Shaping a nanobody against bacterial fructose 1,6-bisphosphatase

A surface that mixes nonpolar side chains with charged loops sets a binder two tasks: it must cover the former without depriving the latter of water or polar partners. This site on bacterial fructose 1,6-bisphosphatase posed that problem to a nanobody. All structures and binding changes described here were computational predictions, not experimental observations.

Target sequence: MTRSHLSLPLRRPSVRRATATLAAVALAGSLLAGCASSPAAGAATPTPTPTPTASIAFDSVFTYDGSQTLTSEVADQLEVRLELWADEPKRTLEWTPDNPKSFGFAVNVYDHRVDEKAVLEQKRRVYISAISITSQTSQTSGQVSQPFQFTADPRTLVPTDTLRSDQGLLLNSYQGGLLVPSTTIAQLPADTYGLTLQFAMTVTVEGAAAGGAFTQQTVYQTVPIAIAPAA

Starting nanobody: EVQLVESGGGLVQPGGSLRLSCAASGGTFSKSAMGWFRQAPGKEREFVAAIVPSPGYKAYADSVKGRFTISADNSKNTAYLQMNSLKPEDTAVYYCAKMDSDLRYDWGQGTLVTVSS

Predicted starting complex, target first:
């Protein structure tokens, strides 16, 4: 009698401002338990399916019904919000190794110390100077690849006469510059059953320190994607 | 070749309303972002609003939230900007933009909106 189980609860860690005196950040991006898919709902009865133990059980962020919002607190009451959506949310179960997997995303900033409609001069300025997505496959062979990459300097995503600086694109006054309406993950290795994306966003946040010093940090968000078996 | 044609600009009193239209031809409409930017005299061009027609994601600049509404009609390949409660600070040339998956912009010619008492 073989049981697959999704046993580890996912915790959504708050991103906290970190002083970089110890830079060894181990991403525990694994979900332990080895419950691989095939035959049954979230609790399963046996079938003759192979039982690979390489996968870690975690839910796909791209759900059947909509978009997902991932948040990071980059300073007290200052939120960087990543919104993601599948181009066709009802069809993410068709995301096989060979089929195109298309999604969009947006990055926004919310300063919760003031009214949302407050003028820009009342908000802490947040610049974004880089956004990247790296990927890591989960494959039954045990091989790992990085089949998808996205990298952009947000200043290049907007017209030349928009607000920007050497620190990046000012997010508080410009939301469309971080809007990526659709990007596509193409073919994956045929034995892929999961794909983990890592978003990395380099932001510089206006502080209340003497002289108005800015603090730079990289915000990470992990986006697990279940990959359906090839037909 | 993508072409964008704006219409609906004009002169309006403070507190009034205008509706801008942007008809797109060429390219793929439903998977692109359609948006509006504006440039006031002596200022840099700034973002106003955007829509991704499928699945309908919308974004607004903070200065226009609650007053402006972006929408799209996919059957007509047209985006709309409904502008209510207009203020003199909204005076600008309004540009329609279309951003594809390569993050390249196509631009309309611009339409002038003047809010003056």

Residues were numbered sequentially along each chain, without an antibody numbering scheme. At the start, the binder's CDR2 loop lay against the target's strand residues Trp85, Ala106 and Leu179, while CDR1 reached Asp87 and Pro181, and CDR3 met Leu157, Pro159, Val180 and Pro181. Each variant was made from, and compared with, the best design so far, called the template.

According to the structural model, methionine in place of Ala33 with isoleucine in place of Leu103 greatly decreased binding. Ala33 in CDR1 had rested on the target's Pro181, and Leu103 in CDR3 on Leu157 and Val180. The variant could not be placed reliably, and neither substitution could be blamed alone.

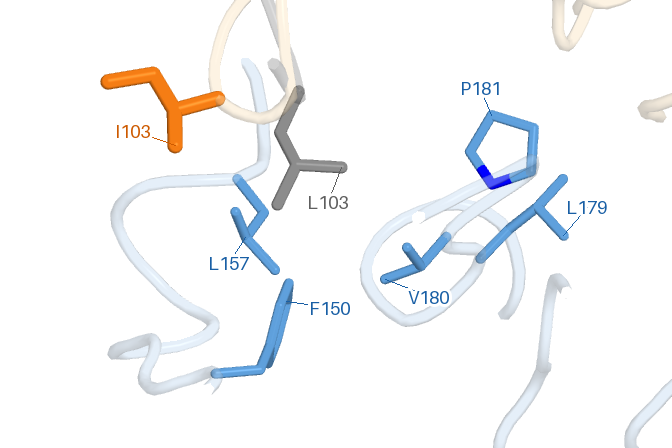
Isoleucine (orange) in place of Leu103 (gray), overlaid on the template's pose near target residues Leu157 and Val180 (blue). Dashes in these pictures mark polar contacts in a single prediction; the discussion ignores those that don't recur across predictions.

For the variant with valine in place of Pro53 and asparagine in place of Pro55, the interface was predicted to bind far worse. Pro55 had lain against the target's Trp85, whereas Pro53 had made no lasting contact. No dependable pose emerged. Proline restricts the backbone, so losing both may have loosened CDR2, although the new side chains could also have been responsible.

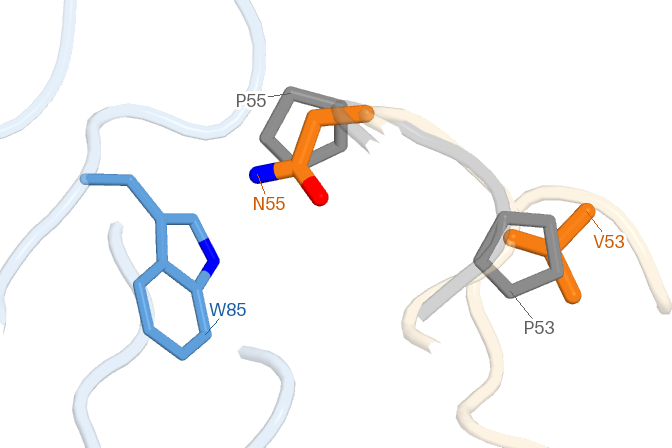
Valine and asparagine in place of Pro53 and Pro55, overlaid on the template's pose near target Trp85.

Serine in place of Pro55 improved predicted affinity. The binder shifted, and serine kept the contact with the target's Trp85 while adding a hydrogen bond to it. A small polar side chain apparently suited the space beside this large ring. This variant became the template.

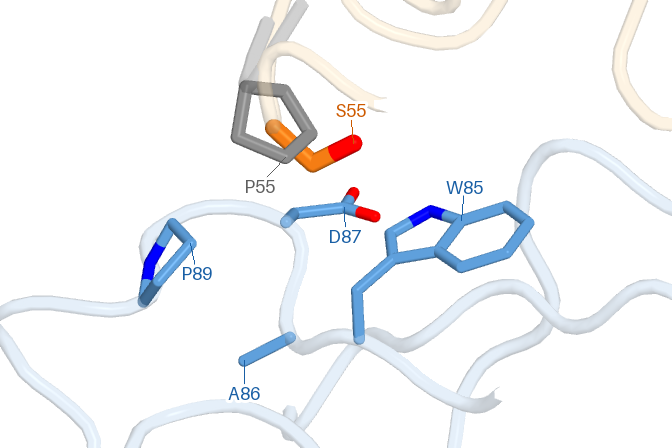
Serine in place of Pro55, with target Trp85, Ala86, Asp87 and Pro89.

With tyrosine in place of Ala33 and arginine in place of Ser54, the modelled binder held the target much less firmly. Ser54 had touched the target's Asp87, so a positive charge there was chemically plausible, yet the complex had no trustworthy arrangement. Tyrosine may have crowded the target near Pro181, but the two effects were not separated.

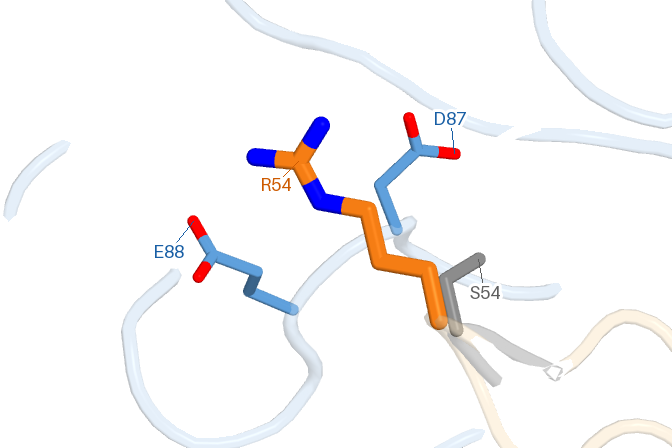
Arginine in place of Ser54, with target Asp87 and Glu88.

Computed affinity with asparagine in place of Ser55 stood far below that of the template. Serine had packed against and hydrogen-bonded to the target's Trp85, while the variant found no convincing position. Asparagine can also form hydrogen bonds, which suggested that size or geometry mattered more here than polarity alone.

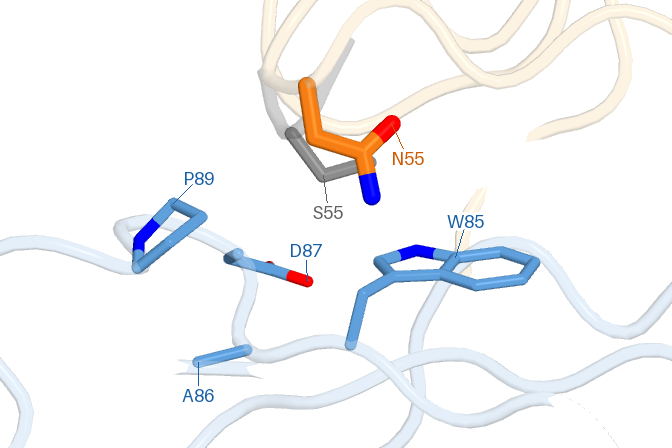
Asparagine in place of Ser55, with target Trp85, Asp87 and Pro89.

According to the model, tryptophan in place of Val52 sharply decreased binding. Valine had sat against the target's Trp85 and Pro181, and the binder's placement now became uncertain. The indole ring was probably too large for that space.

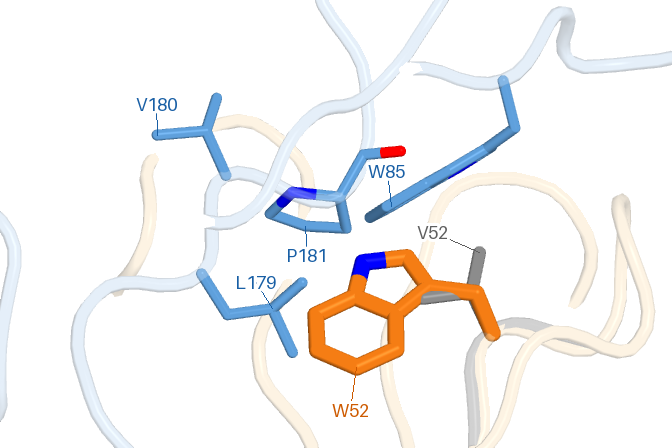
Tryptophan in place of Val52, overlaid on the template's pose near target Trp85, Leu179 and Pro181.

For the variant with serine in place of Val52, predicted binding was also far worse. Again no reliable complex formed, though crowding was an unlikely cause. Serine presumably offered too little nonpolar surface to the rings of the target's Trp85 and Pro181.

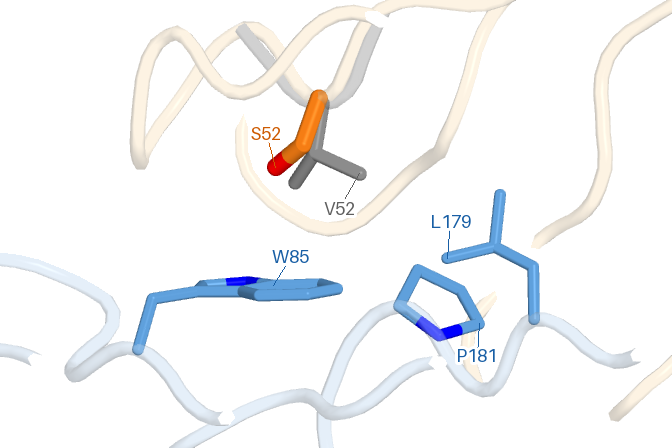
Serine in place of Val52, overlaid on the template's pose near target Trp85, Leu179 and Pro181.

Methionine in place of Val52 with leucine in place of Tyr57 greatly worsened expected affinity. Tyr57 had spread across the target's Glu83, Trp85, Ala106 and Leu179, and the variant had no well-defined pose. Leucine lacks tyrosine's flat ring and methionine lacks valine's compact shape, so either could have spoiled the fit.

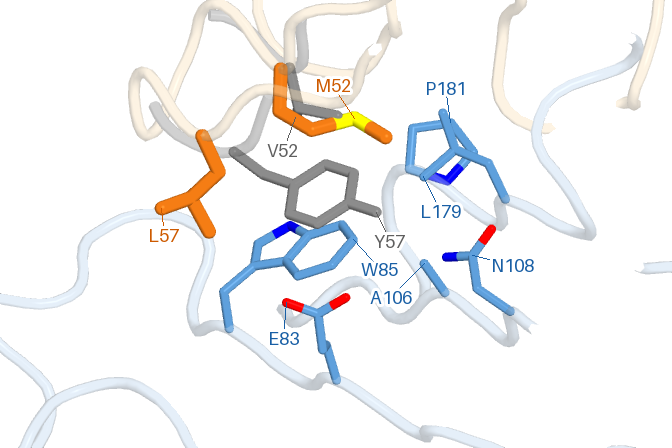
Methionine and leucine in place of Val52 and Tyr57, overlaid on the template's pose near target Glu83, Trp85, Ala106 and Leu179.

With asparagine in place of Ser54 and proline in place of Leu103, the binder was predicted to hold the target more firmly. Where serine had packed against the target's Asp87, asparagine only grazed Asp87, Glu88 and Pro89. Leucine had met the target's Leu157, Val180 and Pro181, whereas proline settled on Leu157 and Val158. The binder moved, and its Val52 and Met99 left Pro181. Proline may have stiffened CDR3 in a useful shape, but neither substitution was tested alone. Both were carried into the new template.

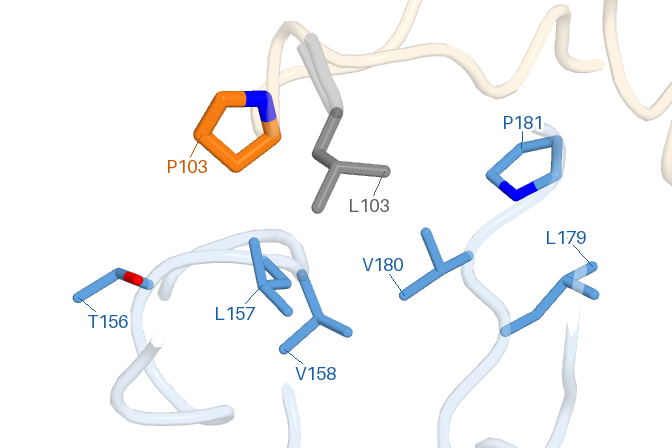
Proline in place of Leu103, with target Leu157, Val158, Val180 and Pro181.

Predicted affinity with serine in place of Asn54 and leucine in place of Met99 stood below that of the template. Serine replaced a glancing contact with a hydrogen bond to the target's Asp87 backbone, and the binder's Tyr57 gained one to Glu83. However, leucine only brushed the target's Leu179, which methionine had packed against, and the binder's Pro103 lost Leu157 and Val158. The lost nonpolar packing seemed to outweigh the new hydrogen bonds.

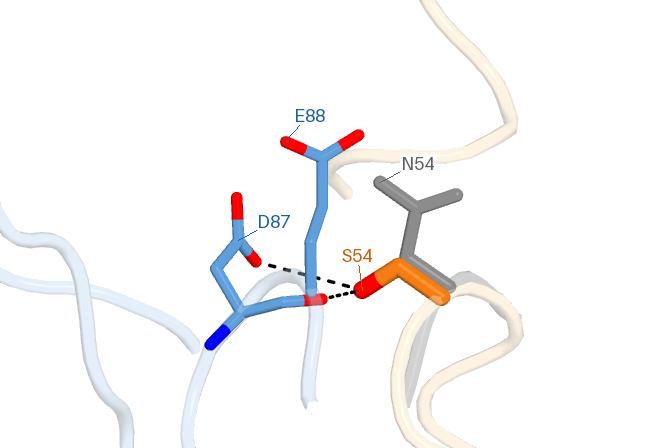
Serine in place of Asn54, with target Asp87 and Glu88.

In the structural model, asparagine in place of Tyr105 greatly decreased binding. Tyrosine had rested on the target's Pro159, but asparagine found no steady partner. The binder shifted and its Trp107 took over Pro159, while its Ser55 and Pro103 lost the target's Pro89 and Leu157, respectively. Aromatic rings pack well against proline, and this pairing probably helped position the whole binder.

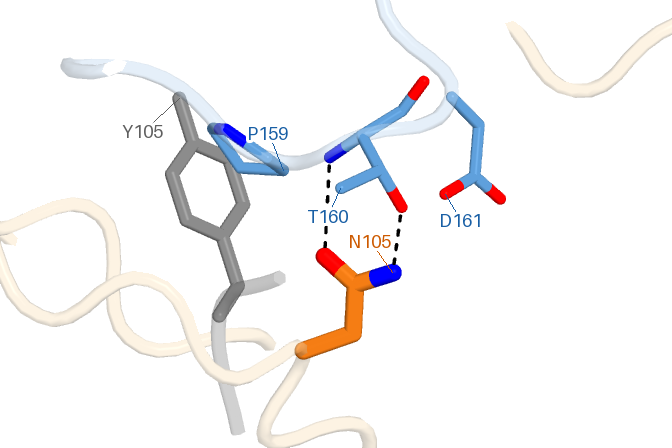
Asparagine in place of Tyr105, with the template overlaid on the new pose near target Pro159, Thr160 and Asp161.

For the variant with threonine in place of Ala33 and tyrosine in place of Val52, computed binding was far worse. In the template, Ala33 touched the target's Leu179 and Pro181, and Val52 touched Trp85. Both substitutions added bulk at occupied positions, which may explain why no credible pose remained.

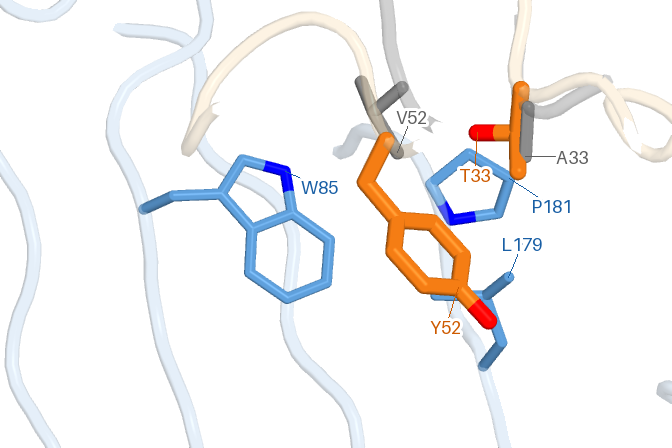
Threonine and tyrosine in place of Ala33 and Val52, overlaid on the template's pose near target Trp85, Leu179 and Pro181.

Leucine in place of Ala33 severely worsened predicted affinity. Alanine's methyl group had fitted against the target's Leu179 and Pro181, but with leucine the binder could not be located with confidence. This variant isolated position 33 and suggested that even nonpolar bulk found little room there.

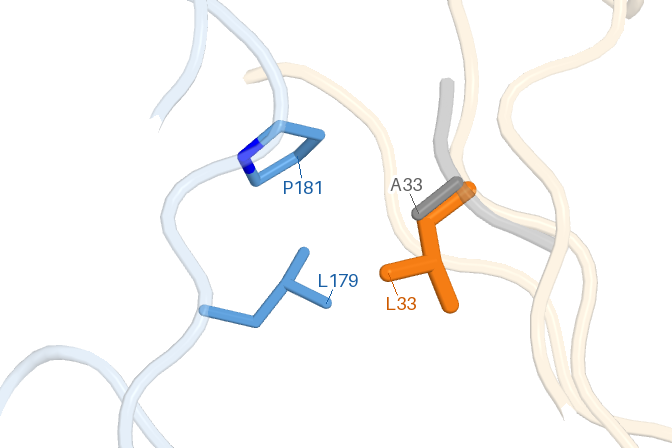
Leucine in place of Ala33, with target Leu179 and Pro181.

With methionine in place of Ser55, the modelled binder held the target far less firmly. Serine had nestled against the target's Trp85 and Pro89, and the variant's orientation was unresolved. As with asparagine at this position, a longer side chain probably did not fit.

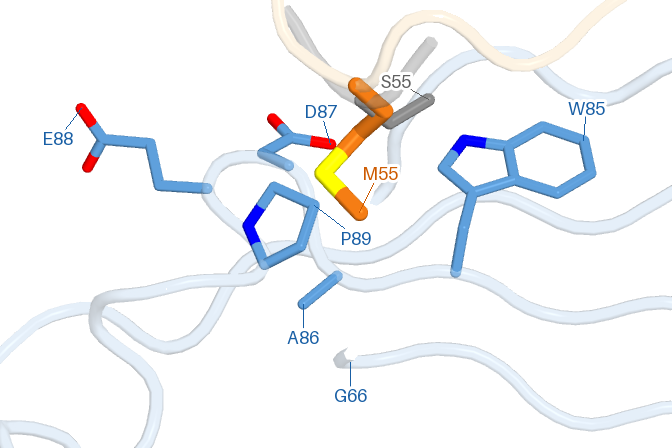
Methionine in place of Ser55, with target Trp85, Asp87 and Pro89.

Expected affinity with leucine in place of Asp100 stood about level with that of the template. Both side chains merely skimmed the target's Pro181, with leucine also grazing Leu157. The binder's Phe47 gained packing against Tyr174 and its Asp102 a backbone hydrogen bond with Leu157, while its Pro103 lost Leu157 and Val158. Gains and losses may have cancelled, and the template was kept.

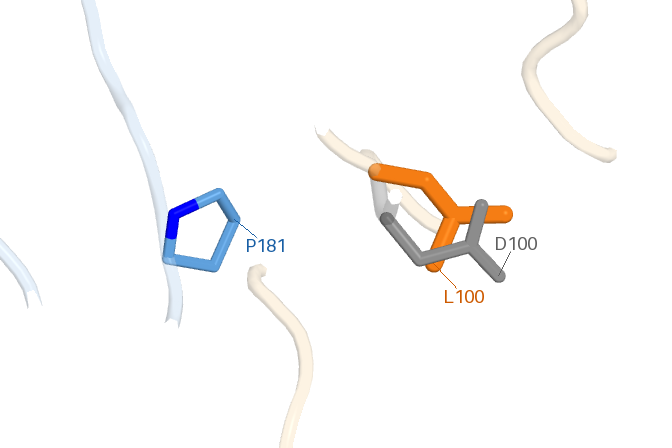
Leucine in place of Asp100, with target Pro181.

The best design overall carried asparagine in place of Ser54, serine in place of Pro55 and proline in place of Leu103. It was predicted to bind far better than the starting nanobody, although its interface was modelled with only moderate confidence.

Final nanobody: EVQLVESGGGLVQPGGSLRLSCAASGGTFSKSAMGWFRQAPGKEREFVAAIVPNSGYKAYADSVKGRFTISADNSKNTAYLQMNSLKPEDTAVYYCAKMDSDPRYDWGQGTLVTVSS

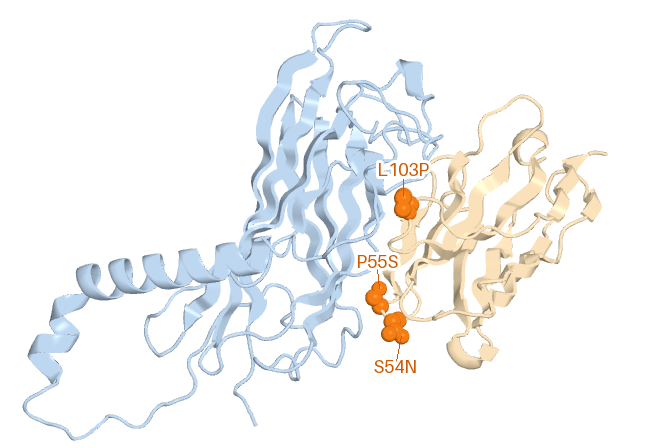
The final complex, with the target pale blue, the binder pale orange, and the substituted Asn54, Ser55 and Pro103 as orange spheres.

The predictions favored a binder that fitted closely around the target's Trp85, with compact, nonpolar valine at position 52, small serine at 55 and tyrosine retained at 57. They also favored alanine at 33 against Leu179 and Pro181, and aromatic tyrosine at 105 against Pro159. Proline at 103 beside Leu157 and Val158, asparagine at 54 and methionine at 99 against Leu179 were supported, like Tyr57, only by paired substitutions. The framework, never varied, supplied a backbone hydrogen bond from Phe47 to the target's Tyr174, and salt bridges from Asp62 and Lys65 to the target's Lys123 and Glu116, respectively. The predictions disfavored larger side chains at 33, 52 or 55, a small polar one at 52, loss of the ring at 105, and hydrogen bonds gained at the expense of nonpolar packing.